Scientist: What is the target, and which part of it does the binder cover?

Colleague: It's an mRNA interferase from Bacteroidota, one of the toxins that cut messenger RNA. The site combines a greasy loop, a neighbouring strand and one face of a helix near the end of the chain, with polar groups scattered among them. The binder is a small helical protein of 67 residues. Both the complexes and the binding outcomes here are computer predictions, not measurements.

Scientist: These are the two starting sequences.
Target: MVTKPFEIYLANLNQKKGHEVGKTRPVVVVHSQLIEGLLTTSMICPITTQLSSATLLRVHIPFQDAATTGLSGPSDVIVDQIRSIDNQRLIKKLGELPSAQAEQLQKNLQTILAV
Starting binder: SDEEEFRRFLKLFSRFDASDDPDERRRLARELARRALRIARTTPSGEIFFAALHMALAMNDYLEANA

A model of the two together, with the target as the first chain:
Amino acid sequence: MVTKPFEIYLANLNQKKGHEVGKTRPVVVVHSQLIEGLLTTSMICPITTQLSSATLLRVHIPFQDAATTGLSGPSDVIVDQIRSIDNQRLIKKLGELPSAQAEQLQKNLQTILAV
Amino acid sequence: SDEEEFRRFLKLFSRFDASDDPDERRRLARELARRALRIARTTPSGEIFFAALHMALAMNDYLEANA
């Protein structure tokens, strides 16, 4: 169960129609207590180890935070791939997004959606 | 205030959640999606922003599944 905003989970991101081995990856779960219990879904951003020059669409997670995040190497949050997934697709908690990256993620999301 | 606007949004969601009429549910979901996006675009509150964004995605998912 997700209990804090910006927890990192391992998630199954396969589409309902497709079944594919190996589409499991880390995600940041964007939780809000204001609507807790009202939906059976979670809002998530996927995480990738294929790094890009960080700008609006990526939030970089350095490896030095691995004890907090549970990630195995330097990673990017893919901001523009935010989506809703069924809670049953969340497999296990890996850790939490550090507060600086959580703050940056919120800013990036608000900027993308303001247009 | 954005808290009052979000409280009114949640009352509207309760009507959607309680409805068994597919036409009413689709109508309410469209209105809920529109309100949620407006709230997300205008609120200074991070907590309301994420709640509204999540609701907008959920209503869009509902509309897509029940077109």

Colleague: On the target, the loop runs from Val30 to Leu39, the strand carries Thr41 to Met43, and the helix offers Gln106, Leu109, Gln110 and Leu113. The binder meets them mostly with helix 3, helped by helix 1 and the end of helix 2. The starting binder is our first reference.

Scientist: Take L10Y with E47D. Binder Leu10, in helix 1, only grazes target Leu34, Ile35 and Leu38. Glu47, in helix 3, bonds through its backbone to Ser32 and rests on Leu34. Does the double variant enhance binding?

Colleague: No, it is predicted to reduce binding, so the reference stays. Tyr10 settles on Leu38 and Asp47 keeps both of Glu47's contacts, but binder Met55 loses Ile35 and Leu38. That loss may explain the drop, though the pair can't be separated here.

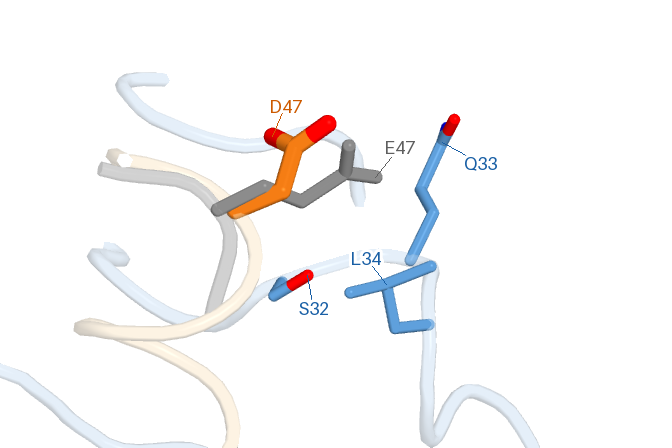
E47D in close-up, with the old side chain in gray, the new one in orange, and target Ser32, Gln33 and Leu34 in blue. These views use one predicted model apiece and draw its polar contacts as dashes; the text follows the consensus of the predictions, so the two can differ.

Scientist: Next, F50K. Phe50 is in the middle of helix 3, against target Phe6, Val30, Met43, Gln106 and Leu109. Suppose someone swapped in lysine. Would that be an upgrade for binding?

Colleague: Yes, a predicted upgrade, and F50K joins the reference. Lys50 gives up Phe6, Met43 and Leu109, but touches His31 and Ser32 and hydrogen-bonds through its side chain to the backbone of His31. A charged, flexible chain probably suits this polar patch better than a ring does.

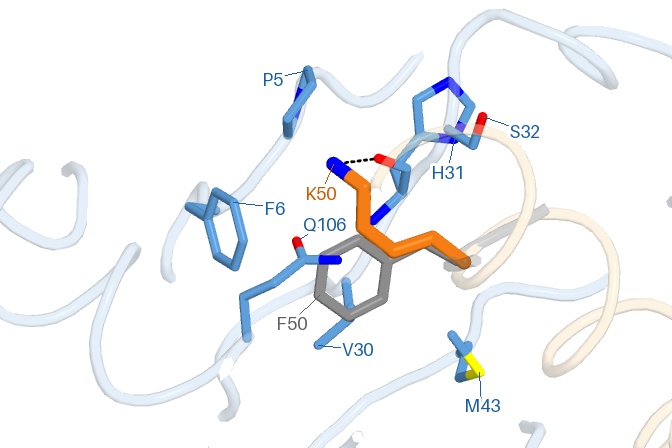
F50K in close-up, with target Pro5, Phe6, Val30, His31, Ser32, Met43 and Gln106.

Scientist: Now A33V with K50R. Ala33, in helix 2, has no steady target contact, and Lys50 is as you just described. Would this variant outcompete the reference?

Colleague: Yes, plausibly it would, and by a large predicted margin, so both mutations are carried forward. Arg50 keeps the bond to His31's backbone, adds one to Gln106, and packs on Pro5, Phe6 and Val30. Val33 still touches nothing on the target. Arginine's extra hydrogen bonding is the likelier reason, but Val33 could help indirectly.

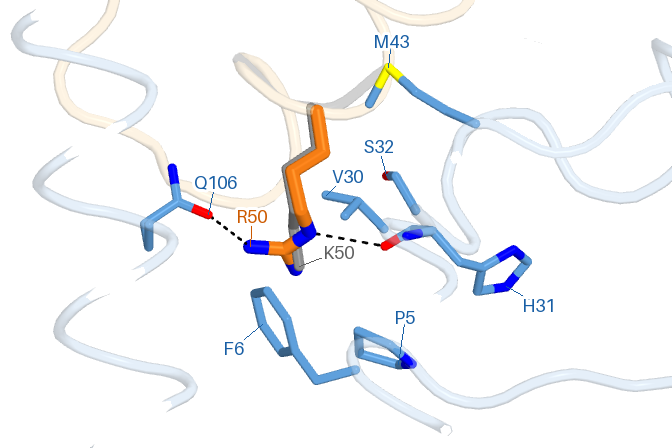
K50R in close-up, with target Pro5, Phe6, Val30, His31, Ser32, Met43 and Gln106.

Scientist: What about H54Y with D61K? His54 packs on Ile35, Leu39, Ser42 and Met43 and hydrogen-bonds to Thr41, while Asp61 merely comes near Ser84. Does the pair reduce affinity for the target?

Colleague: Yes, affinity is predicted to decrease, and by a lot. The reference is unchanged. Yet Tyr54 keeps the bonds to Thr41 and most of the packing, and even reaches His31; Lys61 is as loosely placed as Asp61 was. The contacts don't explain so large a fall. Tyrosine's extra bulk may fit poorly, but that is a guess, and Lys61 may share the blame.

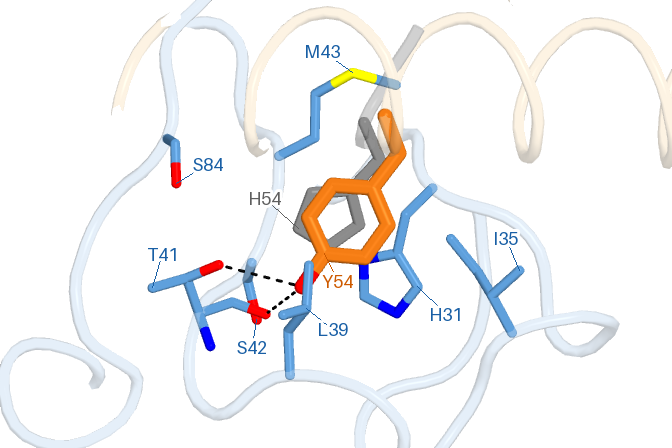
H54Y in close-up, with target His31, Ile35, Leu39, Thr41, Ser42, Met43 and Ser84.

Scientist: Then R50L with M55V. Arg50 has the contacts you listed, and Met55 lies on Ile35 and Leu39. Which direction does binding move?

Colleague: Downward, steeply, in the predictions; the reference holds. Leu50 packs on Val30, Met43 and Gln106 but can't hydrogen-bond, and the shorter Val55 has only fleeting contact with Ile35 and Leu39. Lost polar bonds and lost reach both look costly, in unknown shares.

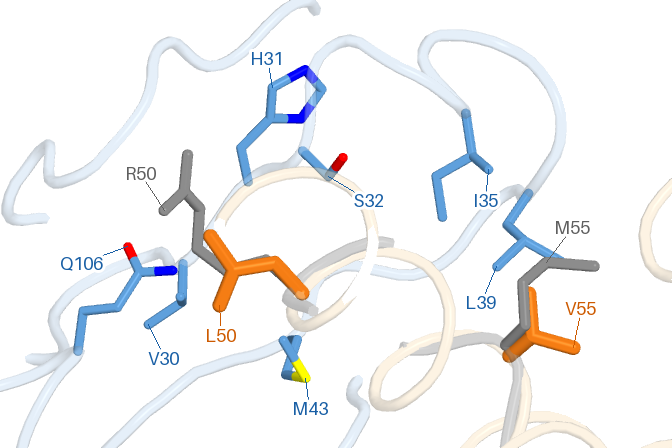
R50L and M55V in close-up, with target Val30, His31, Ser32, Ile35, Leu39, Met43 and Gln106.

Scientist: Consider G46P. Gly46 is near the start of helix 3, just within reach of Gln106. Does it enhance binding?

Colleague: No, predicted binding is essentially unaltered, and the mutation isn't adopted. Pro46 packs on Gln106, while binder Ala51 loses its touch on Leu34. The small gain and small loss may cancel.

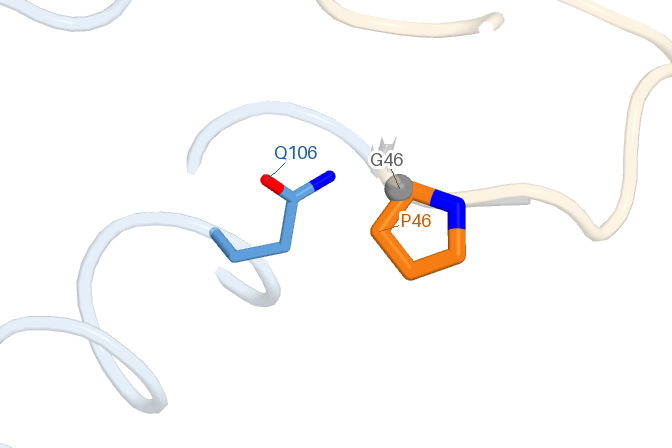
G46P in close-up, with target Gln106.

Scientist: And F13M? Phe13 sits in helix 1 and packs on Leu39. Would methionine there be an upgrade?

Colleague: No, a large downgrade by prediction, so Phe13 stays. Met13 makes no steady contact with the target. The broad aromatic ring probably covers the greasy loop in a way the thinner chain doesn't.

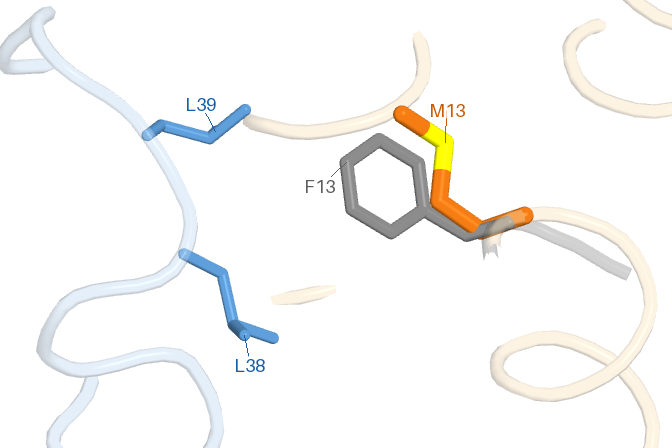
F13M in close-up, with target Leu38 and Leu39.

Scientist: Try G46P again, this time with A58V. Ala58, in helix 3, packs on Leu39, and Gly46 is still barely near Gln106. Would this outcompete the reference?

Colleague: Yes, plausibly it would; it is predicted to bind better, and both mutations enter the reference. Pro46 packs on Gln106, Val58 stays on Leu39, and binder Phe13 and Met55 now both reach Leu38. Since G46P alone made no difference, the larger, greasier Val58 probably matters, alone or in combination. A58V by itself is untested.

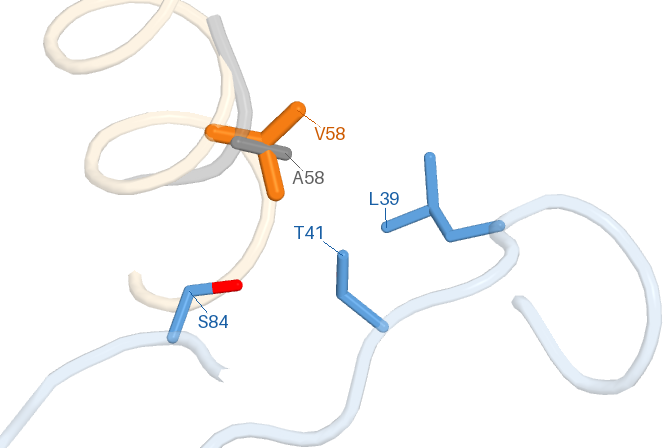
A58V in close-up, with target Leu39, Thr41 and Ser84.

Scientist: Back to E47D, now alone. In this reference, Glu47 has its backbone bond to Ser32, side-chain bonds to Ser32 and the backbone of Gln33, and packing on Leu34. Does the mutation reduce affinity?

Colleague: No, predicted affinity seems steady, and the reference keeps Glu47. The shorter Asp47 loses both side-chain bonds but keeps the backbone bond and Leu34. Those side-chain bonds seem to add little. It also hints that L10Y did more of the harm in the first design, though the background there was different.

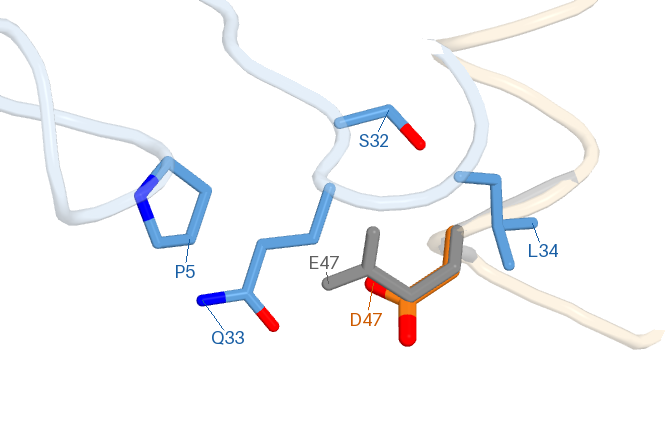
E47D in the current reference, with target Pro5, Ser32, Gln33 and Leu34.

Scientist: F49W, then. Phe49, in helix 3, packs on Leu109, Gln110 and Leu113 of the target's helix. Which way does binding move?

Colleague: Downward, and far, in the predictions; the reference stays. Trp49 holds all three contacts and adds Val115, but binder Met55 loses Ile35 and binder Arg41 shifts from Leu113 to Val115. The larger ring system may push its neighbours out of place.

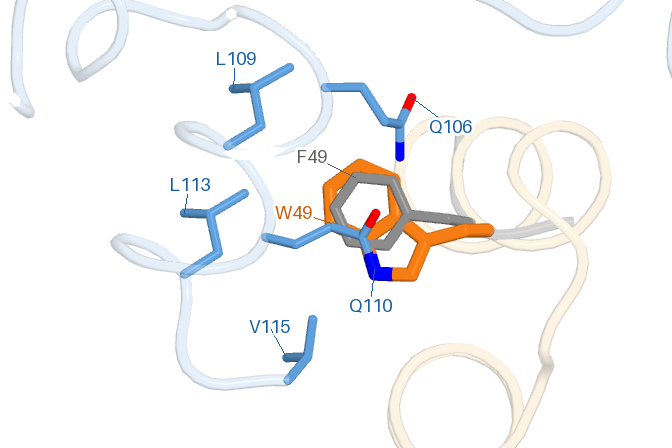
F49W in close-up, with target Gln106, Leu109, Gln110, Leu113 and Val115.

Scientist: Now R41V with L53V. Arg41, at the end of helix 2, packs on Leu113 and hydrogen-bonds to its backbone. Leu53, in helix 3, packs on Met43. Does the pair enhance binding?

Colleague: No, it is predicted to reduce binding severely, and the reference is kept. Val41 touches nothing on the target, whereas Val53 holds Met43 and gains Leu113. Losing the arginine's bond is the likelier cause, but the two weren't tried apart.

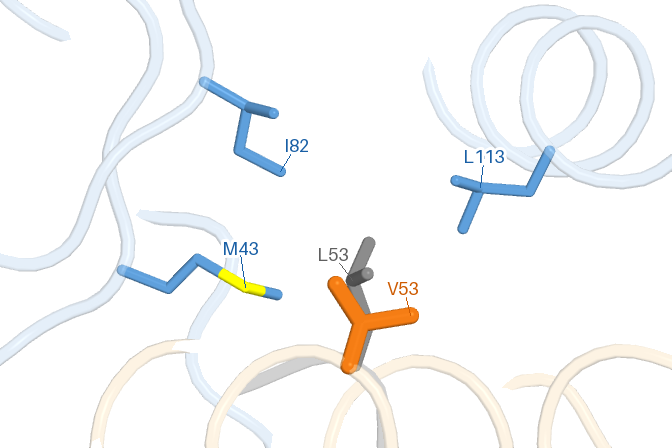
L53V in close-up, with target Met43, Ile82 and Leu113.

Scientist: Suppose someone swapped in R50Y and V58M. Arg50 bonds to His31's backbone and Gln106 and packs on Pro5, Phe6 and Val30; Val58 packs on Leu39. An upgrade?

Colleague: No, a marked downgrade by prediction, so neither is taken. Tyr50 packs on Phe6, Val30, Met43, Gln106 and Leu109 but makes no hydrogen bond, and Met58 touches Leu39 and Thr41. More greasy contact doesn't seem to replace arginine's charge and bonds, although Met58 may contribute.

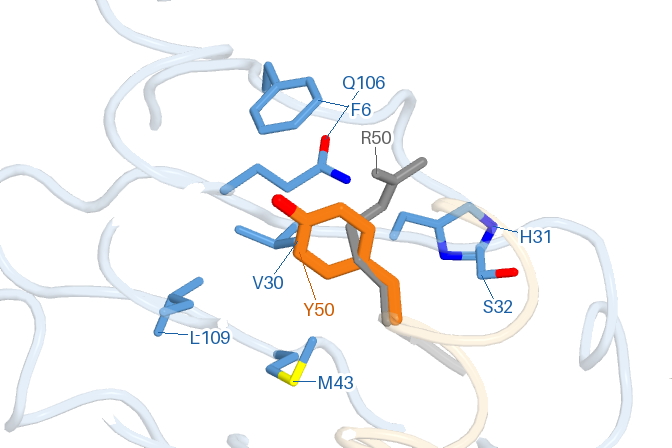
R50Y in close-up, with target Phe6, Val30, His31, Ser32, Met43, Gln106 and Leu109.

Scientist: How about A40P? Ala40, in helix 2, only brushes Leu113. Would the variant outcompete the reference?

Colleague: Plausibly it would lose, and heavily, in the predictions. The reference stands. Pro40 has no steady contact, and neighbouring Arg41 no longer packs on Leu113. Proline tends to disrupt a helix, so the damage is probably to the binder's shape.

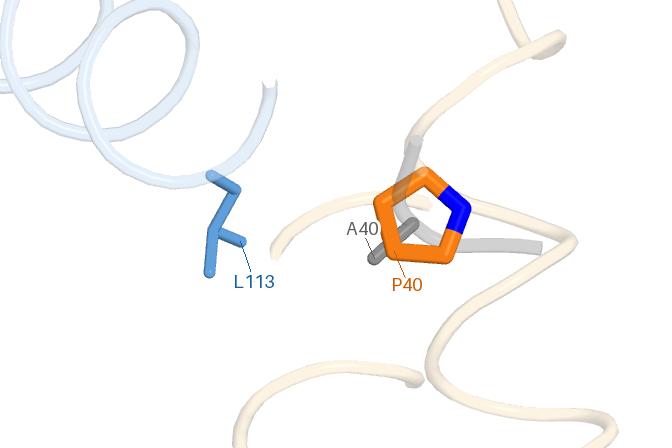
A40P in close-up, with target Leu113.

Scientist: Position 13 again, with F13I. Phe13 now packs on Leu38. Does isoleucine reduce affinity?

Colleague: Yes, affinity is predicted to decrease, plainly though less drastically than with methionine, and Phe13 remains. Ile13 makes no steady contact, and binder Met55 loses both Ile35 and Leu38. Again, a side chain without the ring seems unable to cover the loop.

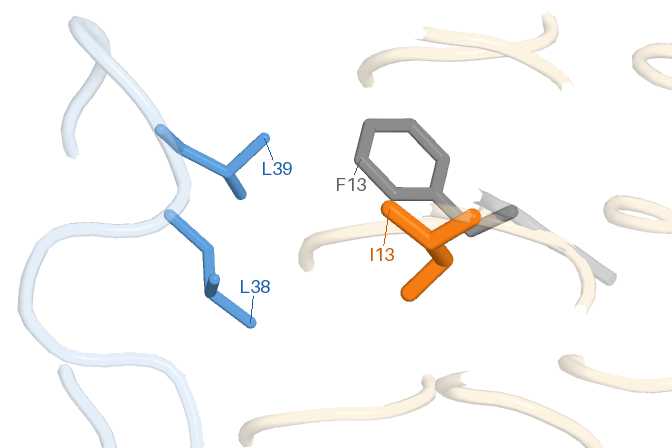
F13I in close-up, with target Leu38 and Leu39.

Scientist: F49N with E64Y: Phe49 has its three helix contacts, and Glu64, late in helix 3, is barely near Lys16. Which direction?

Colleague: Nowhere; predicted binding stays flat, and the reference is unchanged. Asn49 swaps greasy packing on Leu109 and Leu113 for side-chain bonds to Gln106 and the backbone of Leu109, and still touches Gln110. Tyr64 contacts nothing steadily. The new polar bonds may offset the lost packing, but the pairing leaves that open.

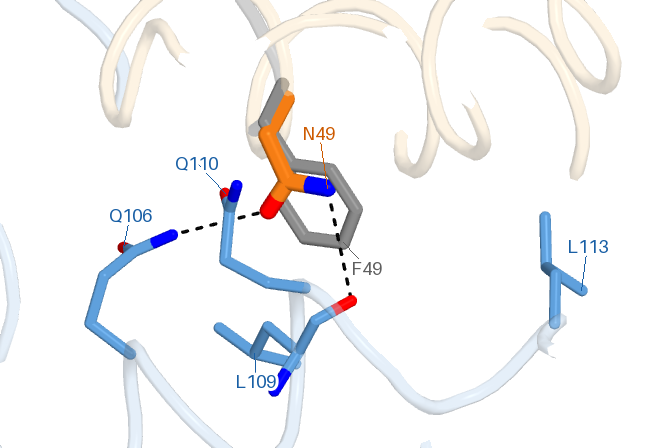
F49N in close-up, with target Gln106, Leu109, Gln110 and Leu113.

Scientist: And L57V? Leu57, in helix 3, packs on Met43 and Arg83. Does valine enhance binding?

Colleague: No, it is predicted to reduce binding, so Leu57 stays. Val57 keeps Met43 but loses Arg83, probably because it is shorter.

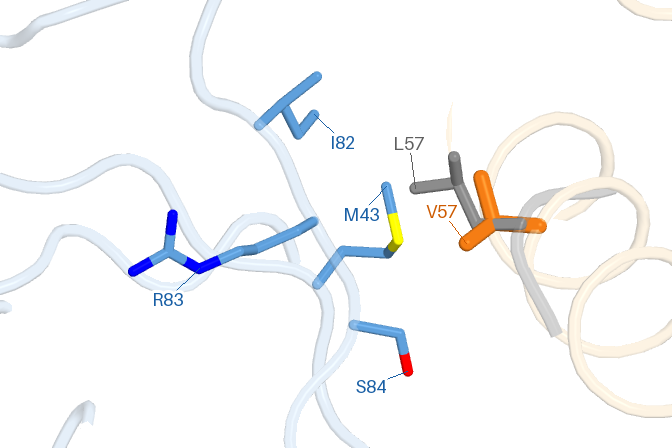
L57V in close-up, with target Met43, Ile82, Arg83 and Ser84.

Scientist: So where does the reference end up?

Colleague: The overall best is the design with A33V, G46P, F50R and A58V, predicted to bind far better than the starting binder.
Final binder: SDEEEFRRFLKLFSRFDASDDPDERRRLARELVRRALRIARTTPSPEIFRAALHMALVMNDYLEANA

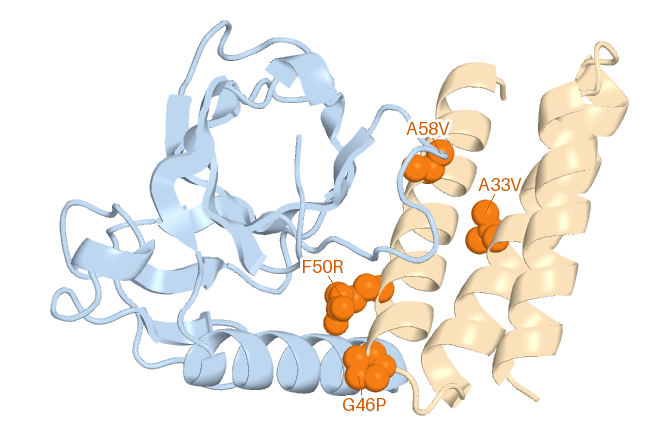
The whole final complex, with the target in pale blue, the binder in pale orange, and the side chains that differ from the start as orange spheres.

Scientist: What does this target want from a binder, then?

Colleague: The predictions favor a long, charged side chain at position 50, arginine above all, that can bond to His31's backbone and Gln106. Lysine beat phenylalanine there, while leucine and tyrosine fared badly, each alongside a second mutation. Position 13 wants phenylalanine against Leu38 and Leu39; both aliphatic replacements lost. Leucine suits position 57, where valine falls short.

Elsewhere the advice is softer. Keep Arg41 by Leu113, His54 by Thr41 and Met55 by Ile35 and Leu39, since replacing them went badly, but only in pairs. Valine at 58 looks helpful beside Leu39, though it came with Pro46. At 49, phenylalanine works and tryptophan seems too big; asparagine held level in a pair. At 47, glutamate and aspartate look interchangeable.

Avoid proline within helix 2 at position 40, even though one is tolerated near the start of helix 3. And don't judge a mutation by how much it touches: Trp49 and Tyr50 both had plenty of contact, and the designs carrying them were still predicted to bind much worse.